# Designing a Minibinder Against a Brevundimonas DUF6265 Protein

The target was a DUF6265 domain-containing protein from Brevundimonas, or possibly one domain of it.

Target sequence: MIAMIAAVLLASPSPGPQSAVDLRWMEGVWRACHPGRETVETWTHASEGLLFGHSTTRRGGRLTEWEQLRIIARGGVTLYQAMPNGRDAVDFMLVDQNPQGAVFENRENDWPNVIVYEREGDVMTATIRGLEGENEPVMTWAFEPGDQTSCD

Starting binder sequence: QEERDAYEEDRRAFLLFLRRQLERDPDFDPADPDGPAARFRRYFGSDEIYEEVFARRGFPFAAAGMSREEQLEAIAELLRQ

Modelled complex:
């Protein structure tokens, strides 16, 4: 009996999280600064199971990219939707979480396949990467609580 | 001591992405405006990186006749720079 329970837990991951999803820790205005590059990402917690987001990236003060974002519970799963420059959504399913971390996956996308958000104190780190075992390419942002002041 | 900045990190990530796609997908077209290379640029694009990789070298947009092997060699050369 005990061995059967352990095998079931290892062999059959749930399709997306089935417990209450709490992503309020993502809410805020966030700024990631690198020499020559600034990304501002904003998240608003609209209701349980719904967050709205958007980001802008500037290089040399010039807007080079922007994106609309949404996290929405639909059909028993939670989706991270990326709409680069407001275009058609690319969906990533929530596949893992902890109190201040979330992992979203789309194995059918060319790249990225995985989006990771983790918060520790006042730093929220976003990472995008390929599938398991792929060490490159990887892109990472270290977001701190932002205001309207640019990186200096 | 070598200092990393966002440009060099983005440039390396993009070049490694192109190599990955060429190695994994025999039908990958870097010049496809709706393809994976265009989507990668939209997430992390820089006109300077795009122009270095695509316009100055003629890589994907001007080099429709480049073989897969020629494209991989161009990427390897850009990574050495």

Every structure and outcome below was computed from a model, and none was verified by experiment.

Step 1. For binding to the target, Phe40→Tyr was predicted to be harmful. Phe40, in the binder's second helix, had rested against the target's Trp111, and the variant could not be placed reliably on the target. Tyrosine adds only a hydroxyl, which may have lacked room or a hydrogen-bonding partner in this nonpolar contact.

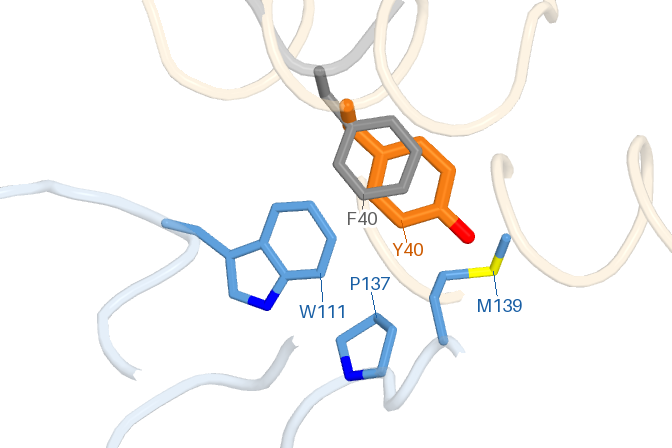
Phe40→Tyr near Trp111, Pro137 and Met139, with the old side chain in gray, the new one in orange and the target's residues in blue. Throughout, dashed lines are the polar contacts of just the one model drawn; only those that persist from model to model count as bonds in the text.

Step 2. Carrying Phe44→Glu, the binder was expected to bind worse than the parent sequence, here still the starting design. Phe44, also in the second helix, had covered the target's Trp111, Ile128 and Met139. No dependable complex emerged with glutamate, probably because a carboxylate is costly to bury and cannot replace a ring on a hydrophobic patch.

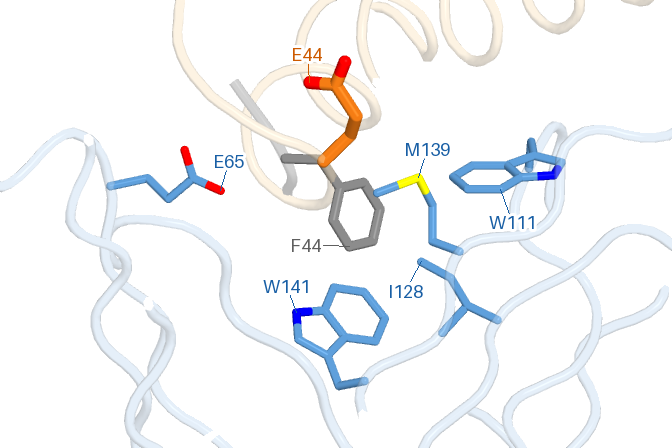
Phe44→Glu with the target's Trp111, Ile128 and Met139.

Step 3. When Arg42→Phe was made, predicted binding went down. The binder's Arg42, in the second helix, had lain close to the target's Arg87, so removing its charge might have relieved a repulsion. Instead, the binding arrangement became uncertain, a result the old contact did not explain.

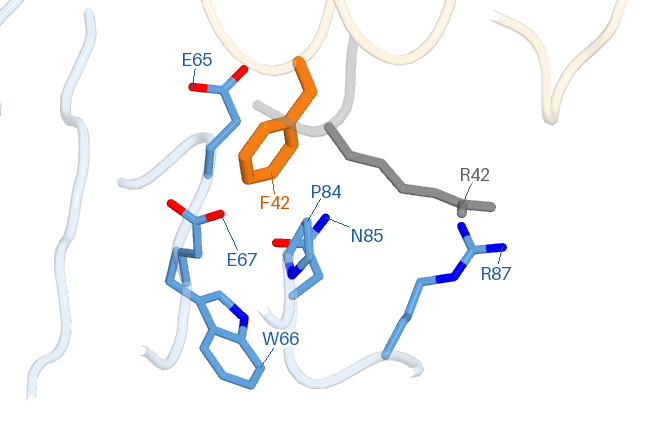
Arg42→Phe with the target's Glu65, Asn85 and Arg87.

Step 4. Once Arg20→Lys was introduced, the modelled interaction weakened. From the binder's first helix, Arg20 had lain against the target's Trp111, hydrogen-bonded to Asn113 and the Asp110 backbone, and formed a salt bridge with Glu134. The variant found no convincing placement. Lysine kept the charge, so the site probably needed arginine's flat guanidinium group, which can engage several partners at once.

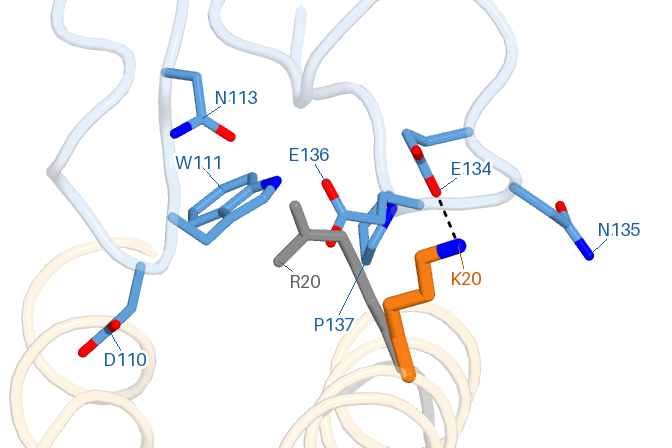
Arg20→Lys with the target's Asp110, Trp111, Asn113 and Glu134.

Step 5. When Glu9→Ala and Arg20→Thr were introduced into the parent's first helix, predicted binding declined. Glu9 had only grazed the target's His34 and Arg37, whereas Arg20 had held a polar network that short, neutral threonine was unlikely to reach. The complex was poorly defined. Losing the arginine was the likelier cause, given step 4, but the changes were not separated.

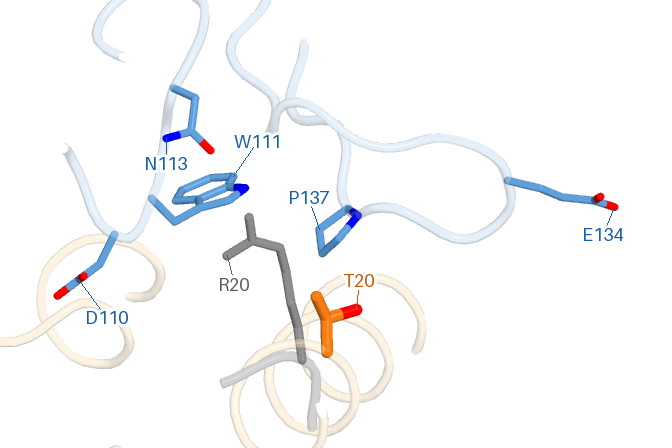
Arg20→Thr with the target's Asp110, Trp111, Asn113 and Glu134.

Step 6. The outcome of Gly45→Phe was no real change in predicted binding. This glycine, in the loop after the binder's second helix, had brushed the target's Arg59, Thr64 and Glu65; phenylalanine brushed only Arg59. The binder shifted, its first helix gaining contacts with the target's Asn135 and Pro137 while its Pro36 and Arg39 left the target's Asp110. These effects may have cancelled, and the parent was retained.

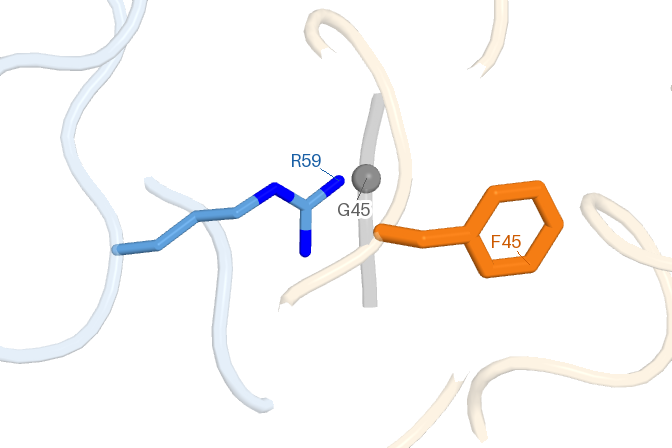
Gly45→Phe near the target's Arg59, with the old binder laid onto the new pose.

Step 7. Together, Arg42→Tyr and Asp47→Asn were predicted to harm binding. Asp47, in the binder's third helix, had made no lasting target contact, and the variant had no trustworthy placement. An aromatic ring at position 42 again accompanied a loss, although the second change prevented assigning a cause.

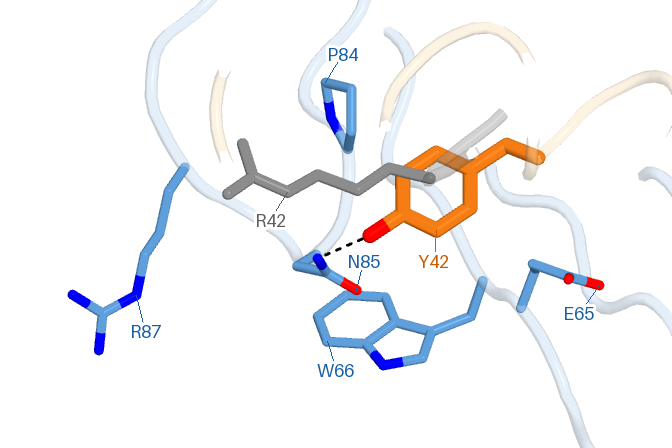
Arg42→Tyr with the target's Glu65, Asn85 and Arg87.

Step 8. Carrying Ser46→Val, the binder was expected to bind far better than the parent. Both side chains at this loop position only skimmed the target's Arg59, but the binder shifted. Its Arg19 gained a hydrogen bond to the target's Asn135 backbone, and its Arg20 traded the bond to the target's Asn113 for salt bridges with Asp110 and Glu136. The binder's Pro36 and Arg39 let go of that aspartate. Branched valine may have acted indirectly, by restricting the loop's shape. This variant became the parent sequence.

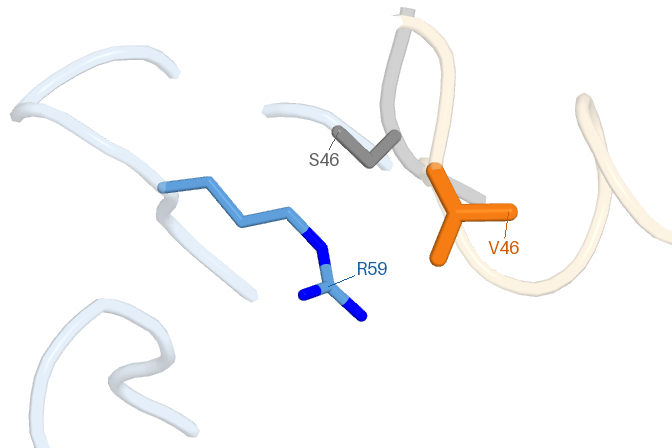
Ser46→Val near the target's Arg59.

Step 9. When Ala13→Val and Ala63→Gly were made, predicted binding went up. Position 13, in the first helix, still met the target's Met139, now with more nonpolar surface, while loop position 63 made no steady contact. The binder's Ala6 moved off the target's His34 onto Gly36 and formed a backbone-to-backbone hydrogen bond with Pro35, and the binder's Glu9 hydrogen-bonded to His34. The recent Arg19 bond to the target's Asn135 and Arg20 bridge to its Asp110 disappeared. Neither change could be credited alone, and both were carried forward.

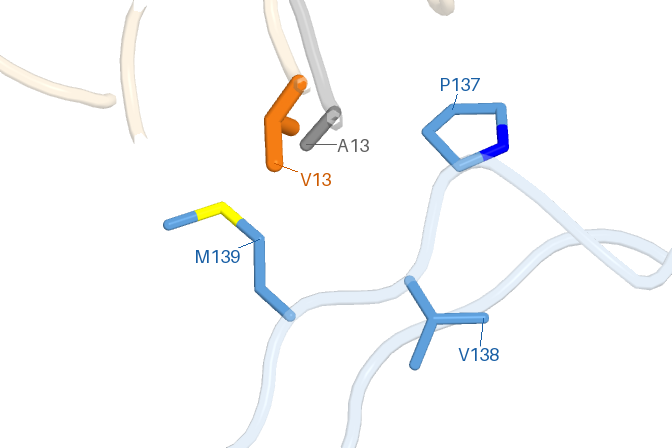
Ala13→Val with the target's Pro137, Val138 and Met139.

Step 10. Once Leu16→Phe and Gln21→Leu were introduced, the modelled interaction weakened sharply. In the binder's first helix, Leu16 had fitted against the target's Glu136 and Pro137, and Gln21 had just reached its Asp110. No reliable complex remained. A rigid ring may have crowded the target's loop, or leucine may have suited the acidic neighbor poorly.

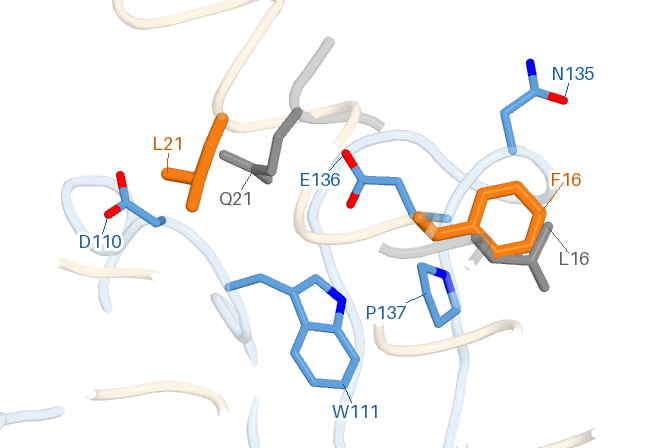
Leu16→Phe and Gln21→Leu with the target's Asp110, Glu136 and Pro137.

Step 11. When Arg19→Asn was introduced into the parent, predicted binding declined steeply. This first-helix arginine had formed a salt bridge with the target's Glu136, whereas shorter, uncharged asparagine held no steady contact. The binder's Arg12 also lost that glutamate, and its Glu9 left the target's His34. New bridges from the binder's Arg20 to the target's Asp110 and Glu136 apparently did not compensate.

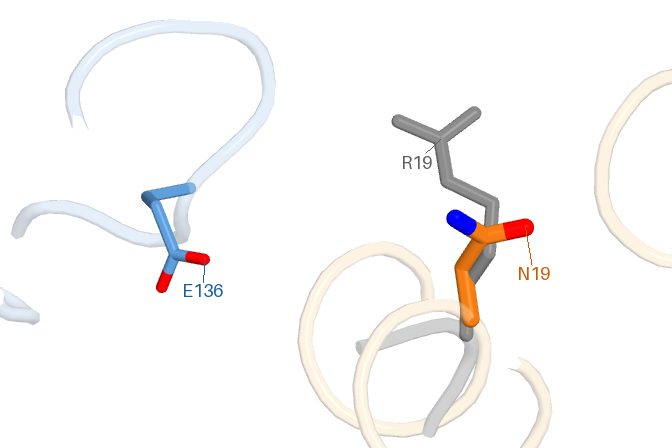
Arg19→Asn near the target's Glu136.

Step 12. The outcome of Leu16→Ile with Phe54→Leu was a large loss of predicted binding. Isoleucine still lay against the target's Glu136 and Pro137, and position 54, in the third helix, had no steady target contact before or after. The binder's Ala6 lost its backbone hydrogen bond to the target's Pro35, but the contacts did not reveal which change was responsible.

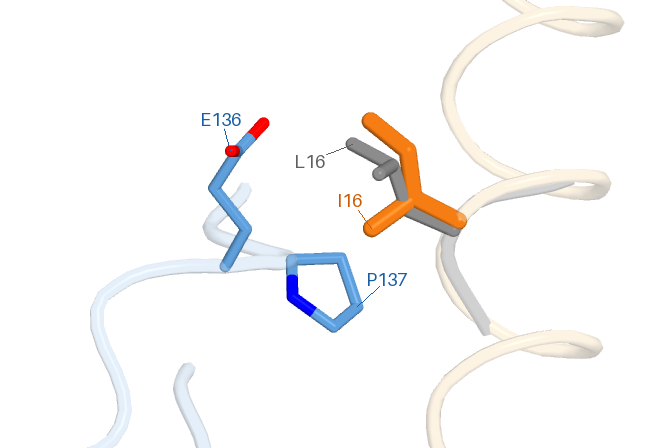
Leu16→Ile with the target's Glu136 and Pro137.

Step 13. For binding, Leu16→Phe with Arg42→Met was predicted to be very harmful. In this parent, Leu16 met the target's Glu136 and Pro137, while Arg42 lightly touched its Glu65 and Asn85. The variant could not be positioned with confidence. Phenylalanine at 16 was shared with step 10, which cast suspicion on it, but earlier replacements of Arg42 had also fared poorly.

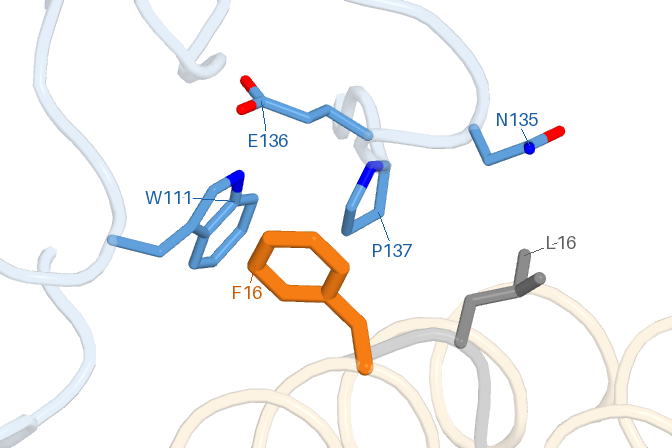
Leu16→Phe with the target's Trp111, Glu136 and Pro137.

Step 14. Carrying Phe54→Leu alone, the binder was expected to bind better than the parent, and the change was kept. Neither side chain had a lasting target contact, so the interface offered no explanation; leucine may have adjusted the binder's internal packing. The result also implicated Leu16→Ile in step 12, where branching close to the backbone perhaps disturbed the first helix or its fit.

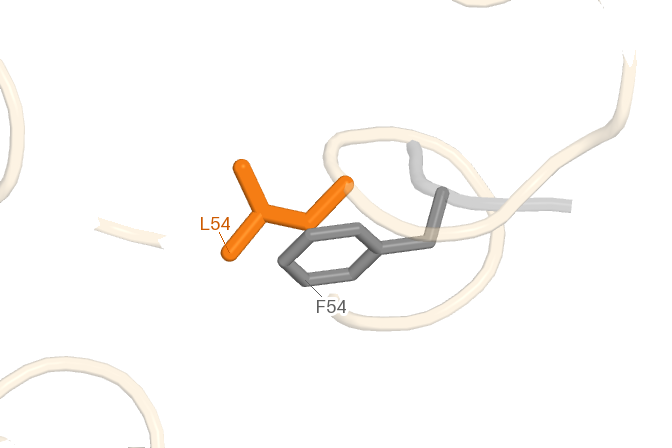
Phe54→Leu, with no target residue close enough to be drawn.

Step 15. When Ala6→Glu was made, predicted binding fell greatly. Near the start of the first helix, Ala6 had nestled against the target's Gly36 and Arg37, its backbone hydrogen-bonded to that of Pro35. Glutamate touched Pro35 and Gly36 but lost that bond and formed no salt bridge with Arg37. The binder's Glu9 and Arg20 also lost close contact with the target's His34 and Pro137, respectively. The longer side chain probably held the backbones apart.

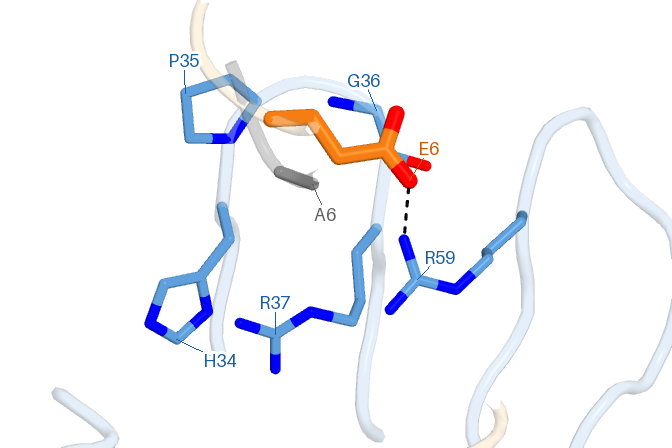
Ala6→Glu with the target's His34, Pro35, Gly36 and Arg37.

Step 16. Once Ala6→Gln was introduced, the modelled interaction weakened markedly. Alanine's snug fit against the target's Pro35, Gly36 and Arg37 gave way to an uncertain complex. Because glutamine is neutral and about as large as glutamate, size rather than charge seemed the common problem.

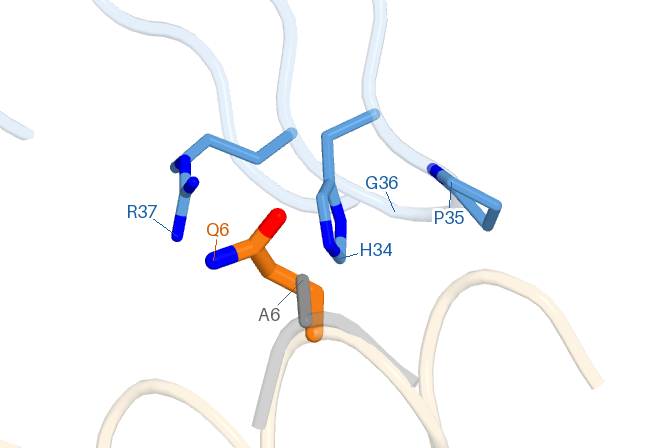
Ala6→Gln near the target's Pro35, Gly36 and Arg37, with the variant laid onto the earlier design's pose.

Step 17. When Gly45→Val was introduced into the parent, predicted binding declined severely. By this stage, the backbone of Gly45 hydrogen-bonded to the target's Arg59, which valine merely grazed. The binder's Asp5 and Ala6 also lost their hold on the target's Pro35, and its Glu9 slipped from His34. Phenylalanine had been tolerated here before the backbone bond existed, so the need for glycine probably depended on the newer loop geometry.

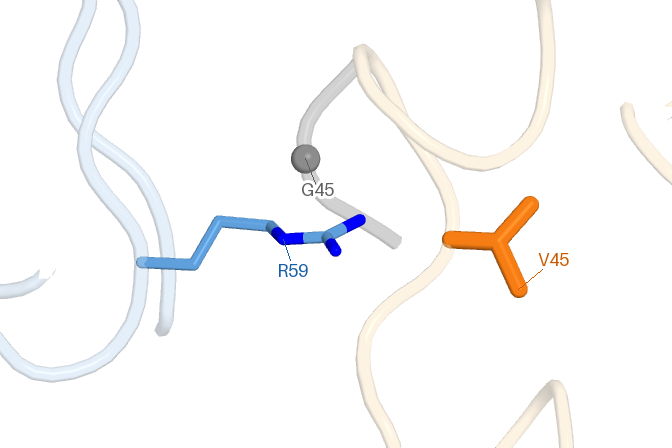
Gly45→Val near the target's Arg59, with the old binder laid onto the new pose.

Step 18. The outcome of Ala6→Tyr with Pro36→Asn was a large predicted loss of binding, with no credible placement. The binder's Ala6 had sat tightly against the target's Pro35, Gly36 and Arg37, and its Pro36, in the second helix, had leaned on the target's Asp110. Tyrosine's bulk fitted the pattern at position 6, though the loss of proline may have contributed.

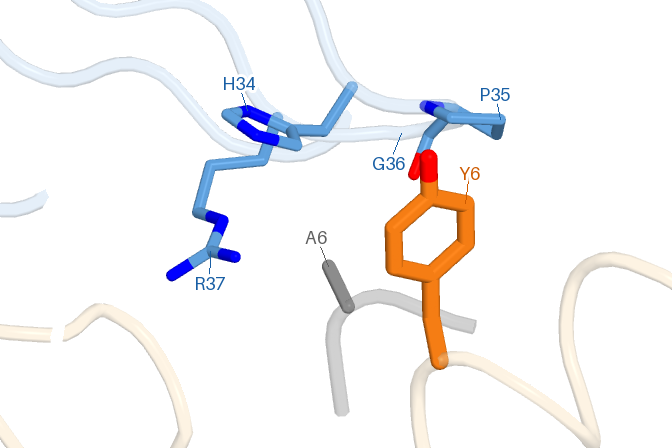
Ala6→Tyr with the target's His34, Pro35, Gly36 and Arg37.

Step 19. For binding, Gly45→Gln was predicted to be strongly detrimental. Glutamine reached the target's Glu65 but gave up the backbone hydrogen bond to Arg59. The binder's Glu9 gained a salt bridge with the target's Arg37, yet the same contacts with the target's Pro35 and His34 vanished as with valine. This supported the inference that the loop now relied on glycine's small size or backbone freedom.

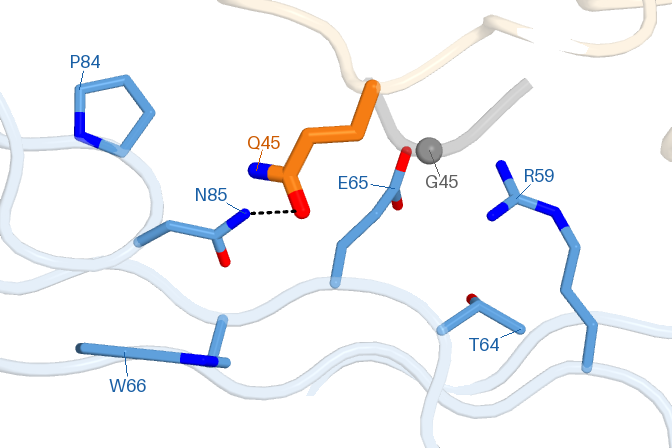
Gly45→Gln with the target's Arg59, Thr64 and Glu65.

The best design came from step 14 and carried Ala13→Val, Ser46→Val, Phe54→Leu and Ala63→Gly. It had a confidently modelled interface and was predicted to bind far better than the starting design.

Final binder sequence: QEERDAYEEDRRVFLLFLRRQLERDPDFDPADPDGPAARFRRYFGVDEIYEEVLARRGFPFAGAGMSREEQLEAIAELLRQ

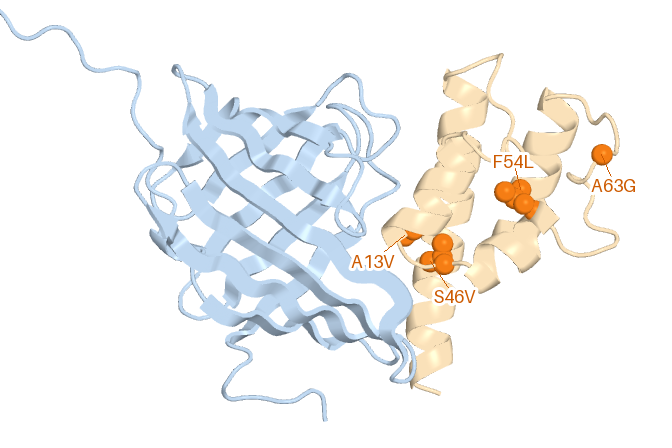
The final complex, with the target in pale blue, the binder in pale orange and the side chains that differ from the start as orange spheres.

The predictions favored a nonpolar center: the binder's Phe17, Phe40 and Phe44 against the target's Trp111, with Phe44 also covering Ile128 and joining Val13 on Met139. Beside it, the binder's Leu16 suited the target's Glu136 and Pro137. Around this center they favored complementary charges. The binder's Arg12 and Arg19 paired with the target's Glu136, Arg39 with Asp110, and Asp10 with Arg37 and Arg59, while Arg20 linked the target's Asp110 backbone, Trp111, Asn113 and Glu134.

They also favored small residues where the binder's backbone met the target, namely Ala6 at the target's Pro35 and Gly45 at its Arg59, supported by Val46 and Leu54, which made little or no direct contact. They disfavored polar groups at binder positions 40 and 44, replacement of Arg19, Arg20 or Arg42, isoleucine and probably phenylalanine at 16, and added bulk at 6 or, once its backbone bond had formed, at 45.